# Substitutions in a nanobody against a bacterial GIY-YIG domain-containing protein

Target, a bacterial GIY-YIG domain-containing protein: MPNNERATAENLHHVYILKCSDGKSYTGCTNNLSNRLARHRKGQVHFTKSRLPVELITYITFNDKYKAYQFEKYLKSGSGRAFMNKRLI

Starting nanobody, numbered sequentially: QVQLVESGGGPVEAGGSLRLSCAASGRNIDNYAIAWFRQAPGKEREFLSVLLWKFDIVSIADSVKGRFTMSRDPAKITVYLQMNGLKPEDTAVYYCAAVKIGSLRFFDSDEDFYDWGQGTQVTVSS

A model of the two together, with the target as the first chain:
Amino acid sequence: MPNNERATAENLHHVYILKCSDGKSYTGCTNNLSNRLARHRKGQVHFTKSRLPVELITYITFNDKYKAYQFEKYLKSGSGRAFMNKRLI
Amino acid sequence: QVQLVESGGGPVEAGGSLRLSCAASGRNIDNYAIAWFRQAPGKEREFLSVLLWKFDIVSIADSVKGRFTMSRDPAKITVYLQMNGLKPEDTAVYYCAAVKIGSLRFFDSDEDFYDWGQGTQVTVSS
């Protein structure tokens, strides 16, 4: 029987965007999107707990964690927010 | 300055496909956004798609989503616009344009882009 080494979801990193109750977005990065969204919805994430409910607008998946972190940082900059508002949400 | 050269335009029958190329040169484009626009006769320049080079992230305009895709070849420093299911209303001059990603403000406006190619004509016959 061949030993299959499969890529796991933990090798992928997701940069995600939420719409919060204040009408503004929240940007995050995670290797487990389902778990991270559950924690947001349970009020277990400090930055969003006072801004519930939250809605996932979109996410982008990277197979390189360094690029995922750089893209999250870009989306939090002035130009990145402009890109996000025009093309991602 | 980034220098941009489009190619791959020409006549095509309705329902057909074309792939446009835009070769970039002149400097490292890692921190650039490269976009496709088109301009039909008598119309304003229309945004089609943008690629953020460093991230390999593409956004396609709703008007052509499902028919057009954008990609890159890092070895050739080239972006592509794959156009499928072409219609006579796709007849236009197609342009690529570039700008540093830190300078983008509107993304779907030609005002954001400083470096432009010469354009390549696409003519779709019925």

All structures and binding effects here are computed estimates that experiments would have to confirm.

1. The starting nanobody is our first template, the design to beat. Its CDR2 residue Ile57 rests on target Ile60, Phe62, Phe71 and Phe83, and its Ser59 hydrogen-bonds to target Arg87. Can you tell me whether Ile57Ser with Ser59Asn damages the interface? Result: Yes, predicted binding suffers. No reliable pose emerges. Serine probably suits that hydrophobic patch poorly, though either substitution could be responsible.

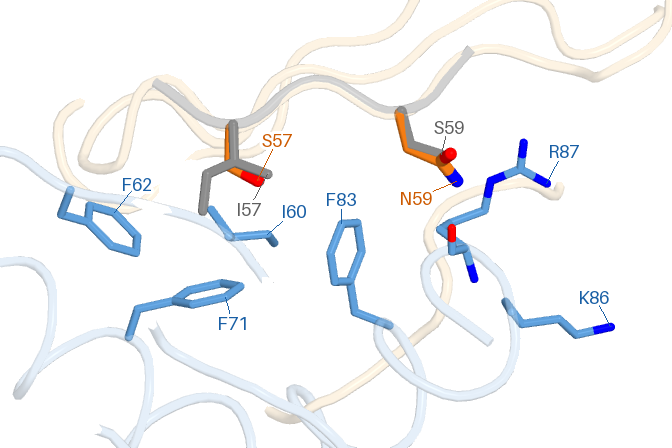
Ile57Ser and Ser59Asn on the template's pose near target Phe71, Phe83 and Arg87, with old side chains gray, new ones orange and target residues blue. Here and below, any dashes link polar atoms that lie close in one sampled model; the discussion ignores those that don't recur across predictions.

2. Binder Leu104, in CDR3, grazes target Ser79 and Ala82. Verdict on Leu104Glu? Result: Detrimental, by prediction. The mutant cannot be placed with confidence, perhaps because a charge at the interface edge loses water without gaining a partner.

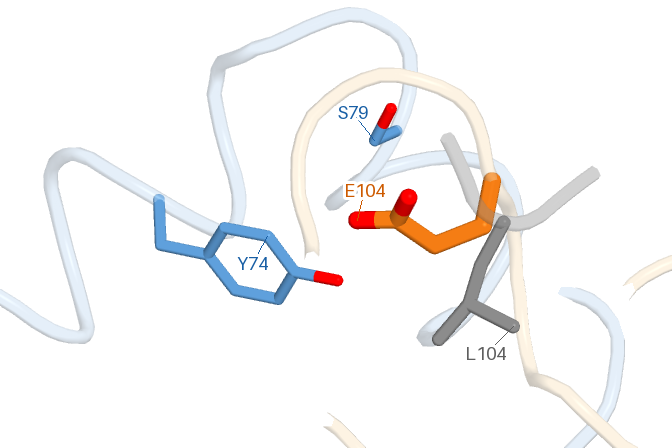
Leu104Glu on the template's pose, near target Tyr74 and Ser79.

3. Binder Phe55, in CDR2, lies against target Gln70, Phe71 and Tyr74, while Asp108, in CDR3, forms a salt bridge with target Lys86. Is the mutant with Phe55Tyr and Asp108Thr a stronger binder than the template, or a weaker one? Result: A weaker one, as modelled. Its pose is uncertain. Burying a hydroxyl or losing the charge pair could each account for this.

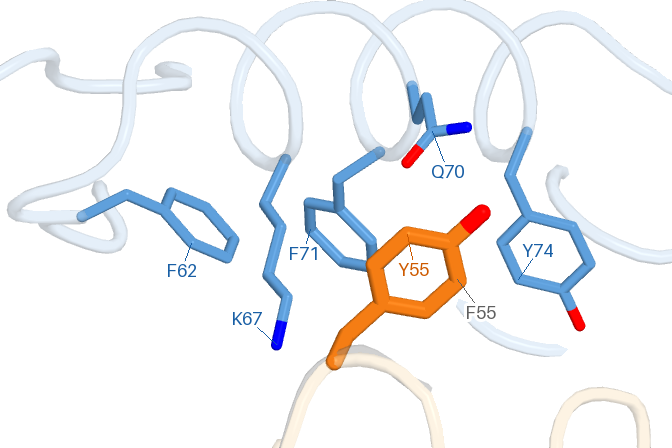
Phe55Tyr on the template's pose, near target Gln70, Phe71 and Tyr74.

4. Return to binder Leu104 and its light contact with target Ser79 and Ala82. Does Leu104Lys push affinity up or down? Result: Predicted affinity goes down. No dependable pose appears. Since both charges lose to leucine, the position may prefer an uncharged, hydrophobic side chain.

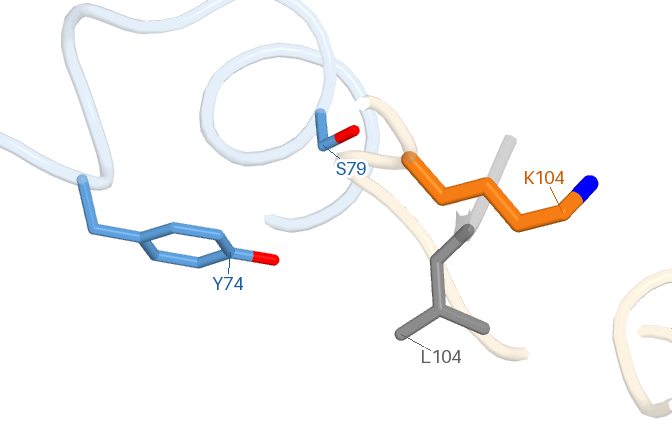
Leu104Lys on the template's pose, near target Tyr74 and Ser79.

5. Binder Leu52, in CDR2, leans on target Phe83, and Arg105, in CDR3, brushes target Ala82. Would Leu52Tyr with Arg105Tyr bind any differently from the template? Result: Yes, it is expected to bind more weakly. The arrangement is unresolved. A ring at position 52 may crowd target Phe83, but the two effects cannot be separated.

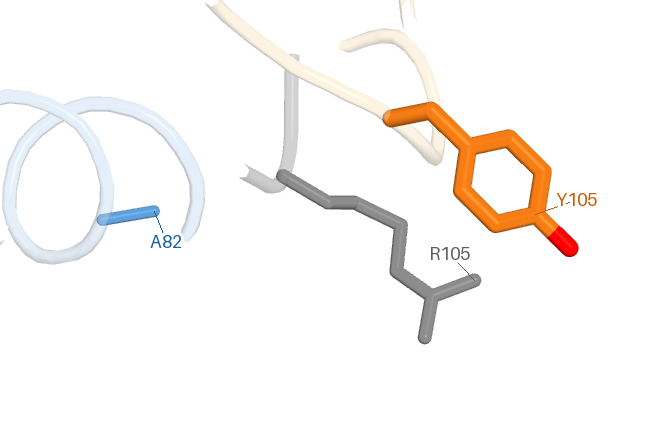
Arg105Tyr on the template's pose, near target Ala82.

6. Binder Ser59 sits against target Arg87 and hydrogen-bonds to it, whereas Phe106, in CDR3, has no consistent target partner. Does Ser59Tyr with Phe106Glu damage the interface? Result: Yes, computed binding suffers. With no trustworthy pose, we can only suppose that tyrosine is too bulky beside the arginine, or that glutamate unsettles the loop.

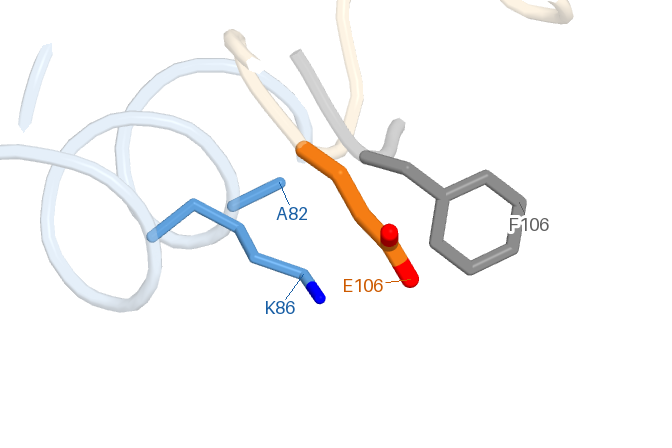
Phe106Glu on the template's pose, near target Ala82 and Lys86.

7. In the binder's CDR3, Ser103 just reaches target Ser79, and Asp108 pairs with target Lys86. Verdict on Ser103Tyr with Asp108Glu? Result: About neutral in the prediction, so the template stays. The longer Glu108 lies along target Lys86 and forms salt bridges with both it and Arg87, while binder Tyr103 finds no lasting contact. An exposed salt bridge may add little, or the substitutions may offset each other.

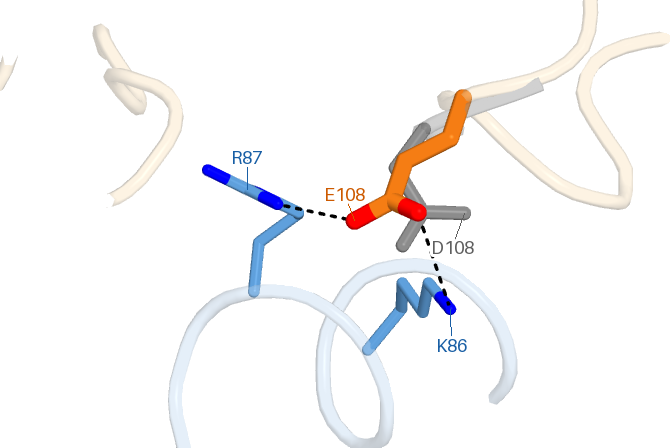
Asp108Glu with target Lys86 and Arg87.

8. Binder Leu52 meets target Phe83, and binder Ser59 bonds to target Arg87. Which better describes Leu52Tyr with Ser59Asp: a stronger binder or a weaker one? Result: A weaker one, by prediction. Aspartate might pair with arginine, yet no convincing pose forms. Both mutants carrying Leu52Tyr lose, which casts suspicion on it without isolating it.

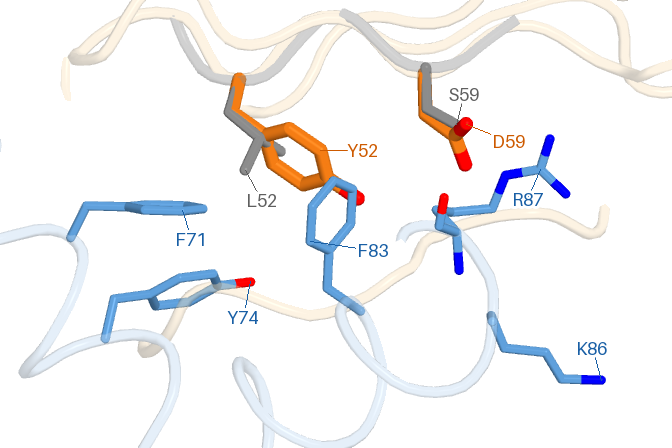
Ser59Asp and Leu52Tyr on the template's pose, near target Tyr74, Phe83 and Arg87.

9. In the binder's CDR3, Ile101 presses on target Tyr74, and Asp108 pairs with target Lys86. In your opinion, does Ile101Pro with Asp108Gln move affinity up or down? Result: Down, as computed. The placement is uncertain. Proline restricts the backbone and glutamine lacks the negative charge, so either may be the cause.

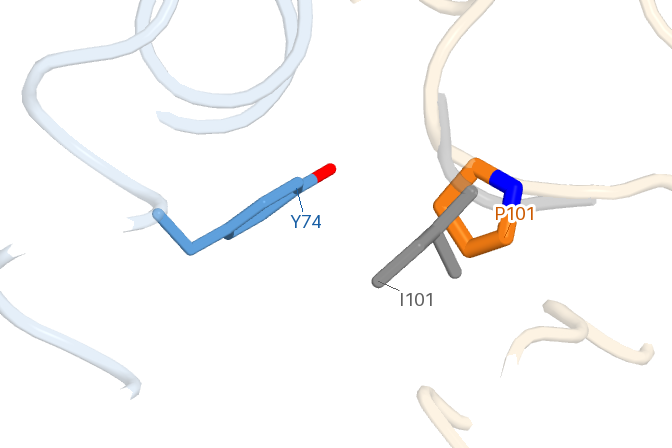
Ile101Pro on the template's pose, near target Tyr74.

10. Binder Ile57 occupies the patch formed by target Ile60, Phe62, Phe71 and Phe83. Would the Ile57Val mutant bind any differently? Result: Yes, it is predicted to bind more strongly, and becomes the template. Valine keeps the same partners. Binder Ser59 gains a hydrogen bond to the backbone of target Arg87, and the backbone of binder Ile101 gains one to target Tyr74. A smaller, still hydrophobic side chain may let the surfaces settle closer.

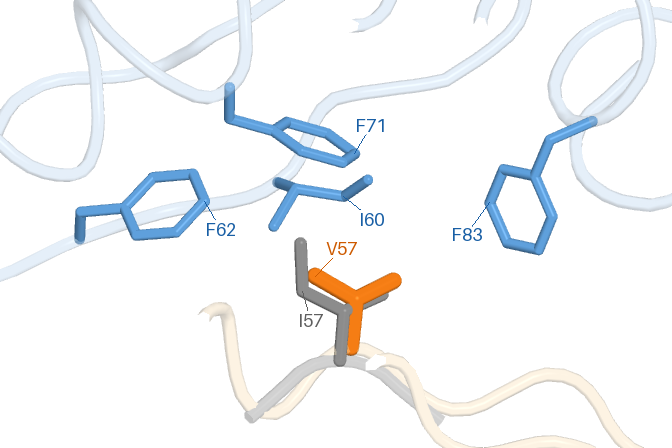
Ile57Val with target Ile60, Phe62, Phe71 and Phe83.

11. Binder Ser59 now holds target Arg87 through packing and hydrogen bonding, including to its backbone. Can you tell me whether Ser59Gly damages the interface? Result: Yes, modelled binding suffers. Glycine only skims target Phe83 and Arg87, and the bond from binder Ile101 to target Tyr74 also disappears. The serine hydroxyl probably matters, though glycine's flexibility could contribute.

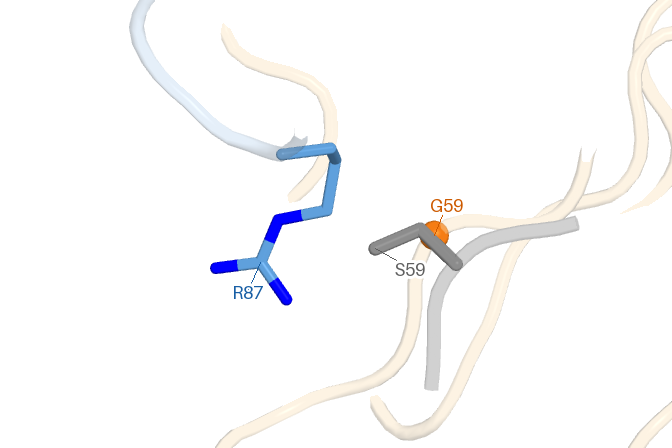
Ser59Gly with target Arg87.

12. Binder Phe107, in CDR3, rests against target Phe83. Verdict on Phe107Ile? Result: Beneficial, by prediction, and it joins the template. Isoleucine contacts target Ala82, Phe83, Lys86 and Arg87, although binder Ser59 gives up its bond to the target backbone. The branched chain seems to fit this helix face better than a flat ring.

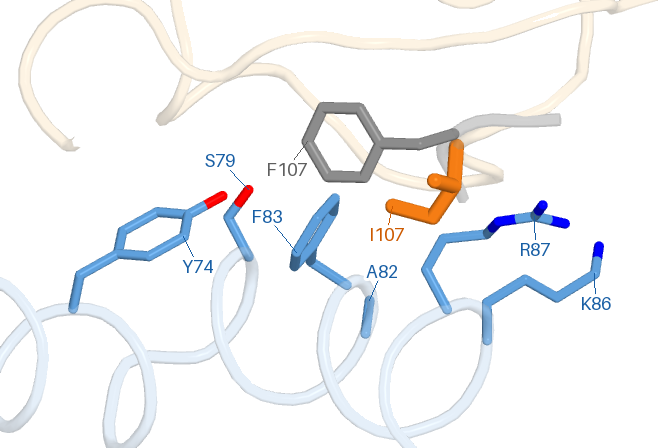
Phe107Ile with target Ala82, Phe83, Lys86 and Arg87.

13. Binder Phe55 sets its ring against target Gln70, Phe71 and Tyr74. Does Phe55Leu make a stronger binder than the template, or a weaker one? Result: A far weaker one, as predicted. No reliable pose remains. Leucine is also hydrophobic, so this site probably needs the ring's size and flat face.

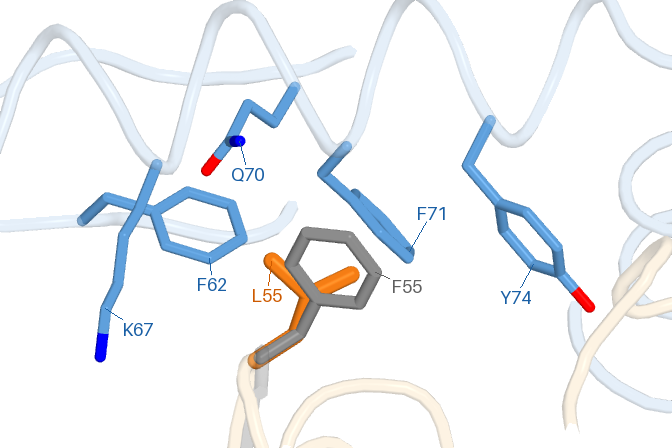
Phe55Leu on the template's pose, near target Gln70, Phe71 and Tyr74.

14. In the binder's CDR3, Gly102 scarcely meets target Ser79, and Glu111 has no regular target contact. Does Gly102His with Glu111Lys push affinity up or down? Result: Computed affinity goes up, and both enter the template. His102 lies against target Tyr74, and its backbone hydrogen-bonds to target Ser79. Binder Lys111 still lacks a steady partner. The contacts point to histidine, but the charge reversal could also contribute.

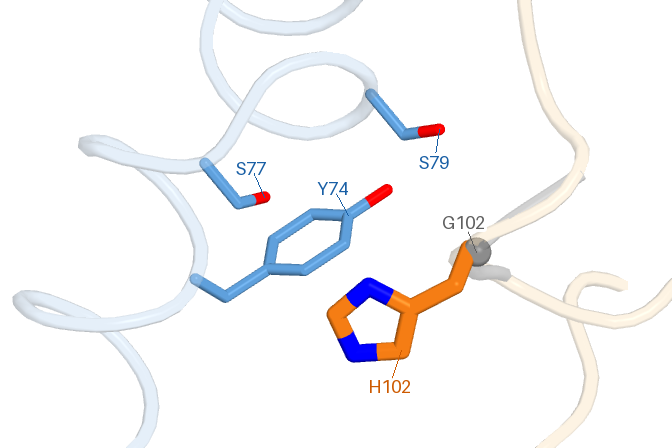
Gly102His with target Tyr74, Ser77 and Ser79.

15. The backbone of binder Leu104 now hydrogen-bonds to target Ser79. Would the Leu104Glu mutant of this template bind any differently? Result: Yes, more weakly, according to the prediction. Glutamate keeps no stable target contact. Binder Val57 trades target Phe83 for Phe62, binder Phe55 leaves target Phe62, and binder Ser59 loses its hydrogen bond to target Arg87. A change at the edge apparently shifts the wider interface.

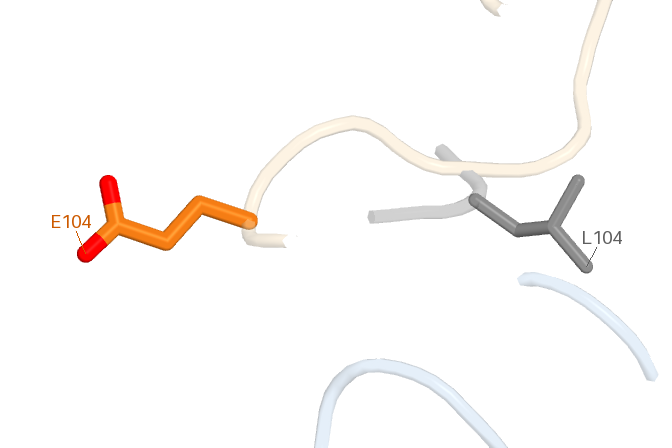
Leu104Glu, with the template laid onto the mutant's pose.

16. Binder Leu104 has that same bond to target Ser79, while Ser109, also in CDR3, makes no persistent target contact. Does Leu104Glu with Ser109Pro damage the interface? Result: Yes, predicted binding suffers greatly. The mutant has no dependable pose. Leu104Glu is unfavorable alone, and proline may deepen the loss by distorting the loop.

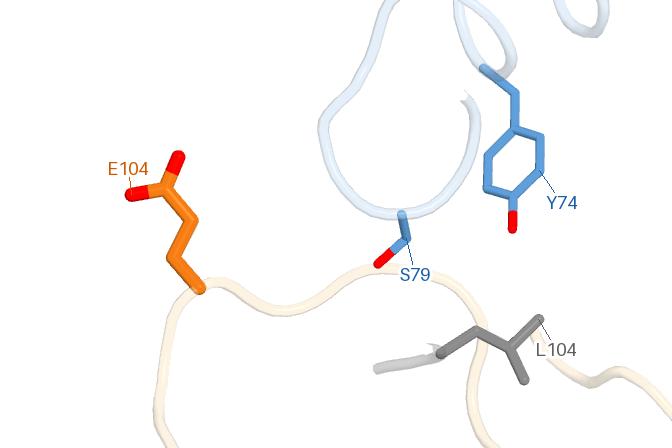
Leu104Glu on the template's pose, near target Tyr74 and Ser79.

The best design carries Ile57Val, Gly102His, Phe107Ile and Glu111Lys. It is predicted to bind far better than the starting nanobody, with a confidently modelled interface.

Final sequence: QVQLVESGGGPVEAGGSLRLSCAASGRNIDNYAIAWFRQAPGKEREFLSVLLWKFDVVSIADSVKGRFTMSRDPAKITVYLQMNGLKPEDTAVYYCAAVKIHSLRFIDSDKDFYDWGQGTQVTVSS

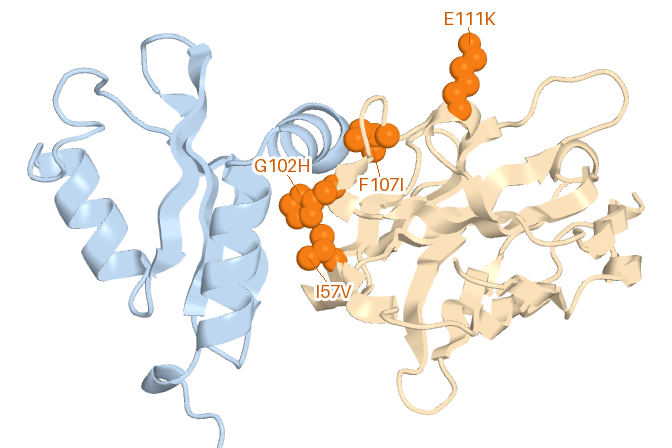
The final complex, with the target pale blue, the binder pale orange and the substituted side chains as orange spheres.

What does this target want from a binder? The predictions favor well-fitted hydrophobic side chains on its aromatic surface: binder Phe55 against target Phe71 and Tyr74, a compact Val57 against target Ile60, Phe71 and Phe83, and a branched Ile107 along the helix bearing target Phe83. Binder Leu52, Ile101 and His102 gather around target Tyr74, although the histidine is tested only alongside Lys111.

Around that core, the favored design holds target Arg87 with binder Ser59, framework Phe47 and the backbone of binder Ile60. It meets target Lys86 with an acidic residue at 108, and target Ser79 with the backbone of binder positions 102 and 104.

The predictions disfavor leucine at binder position 55, glycine at 59 and either charge at 104. Less certainly, since these come in pairs with other substitutions, they also disfavor serine at 57, tyrosine at 52 or 55, removing the charge at 108, and proline at 101 or 109.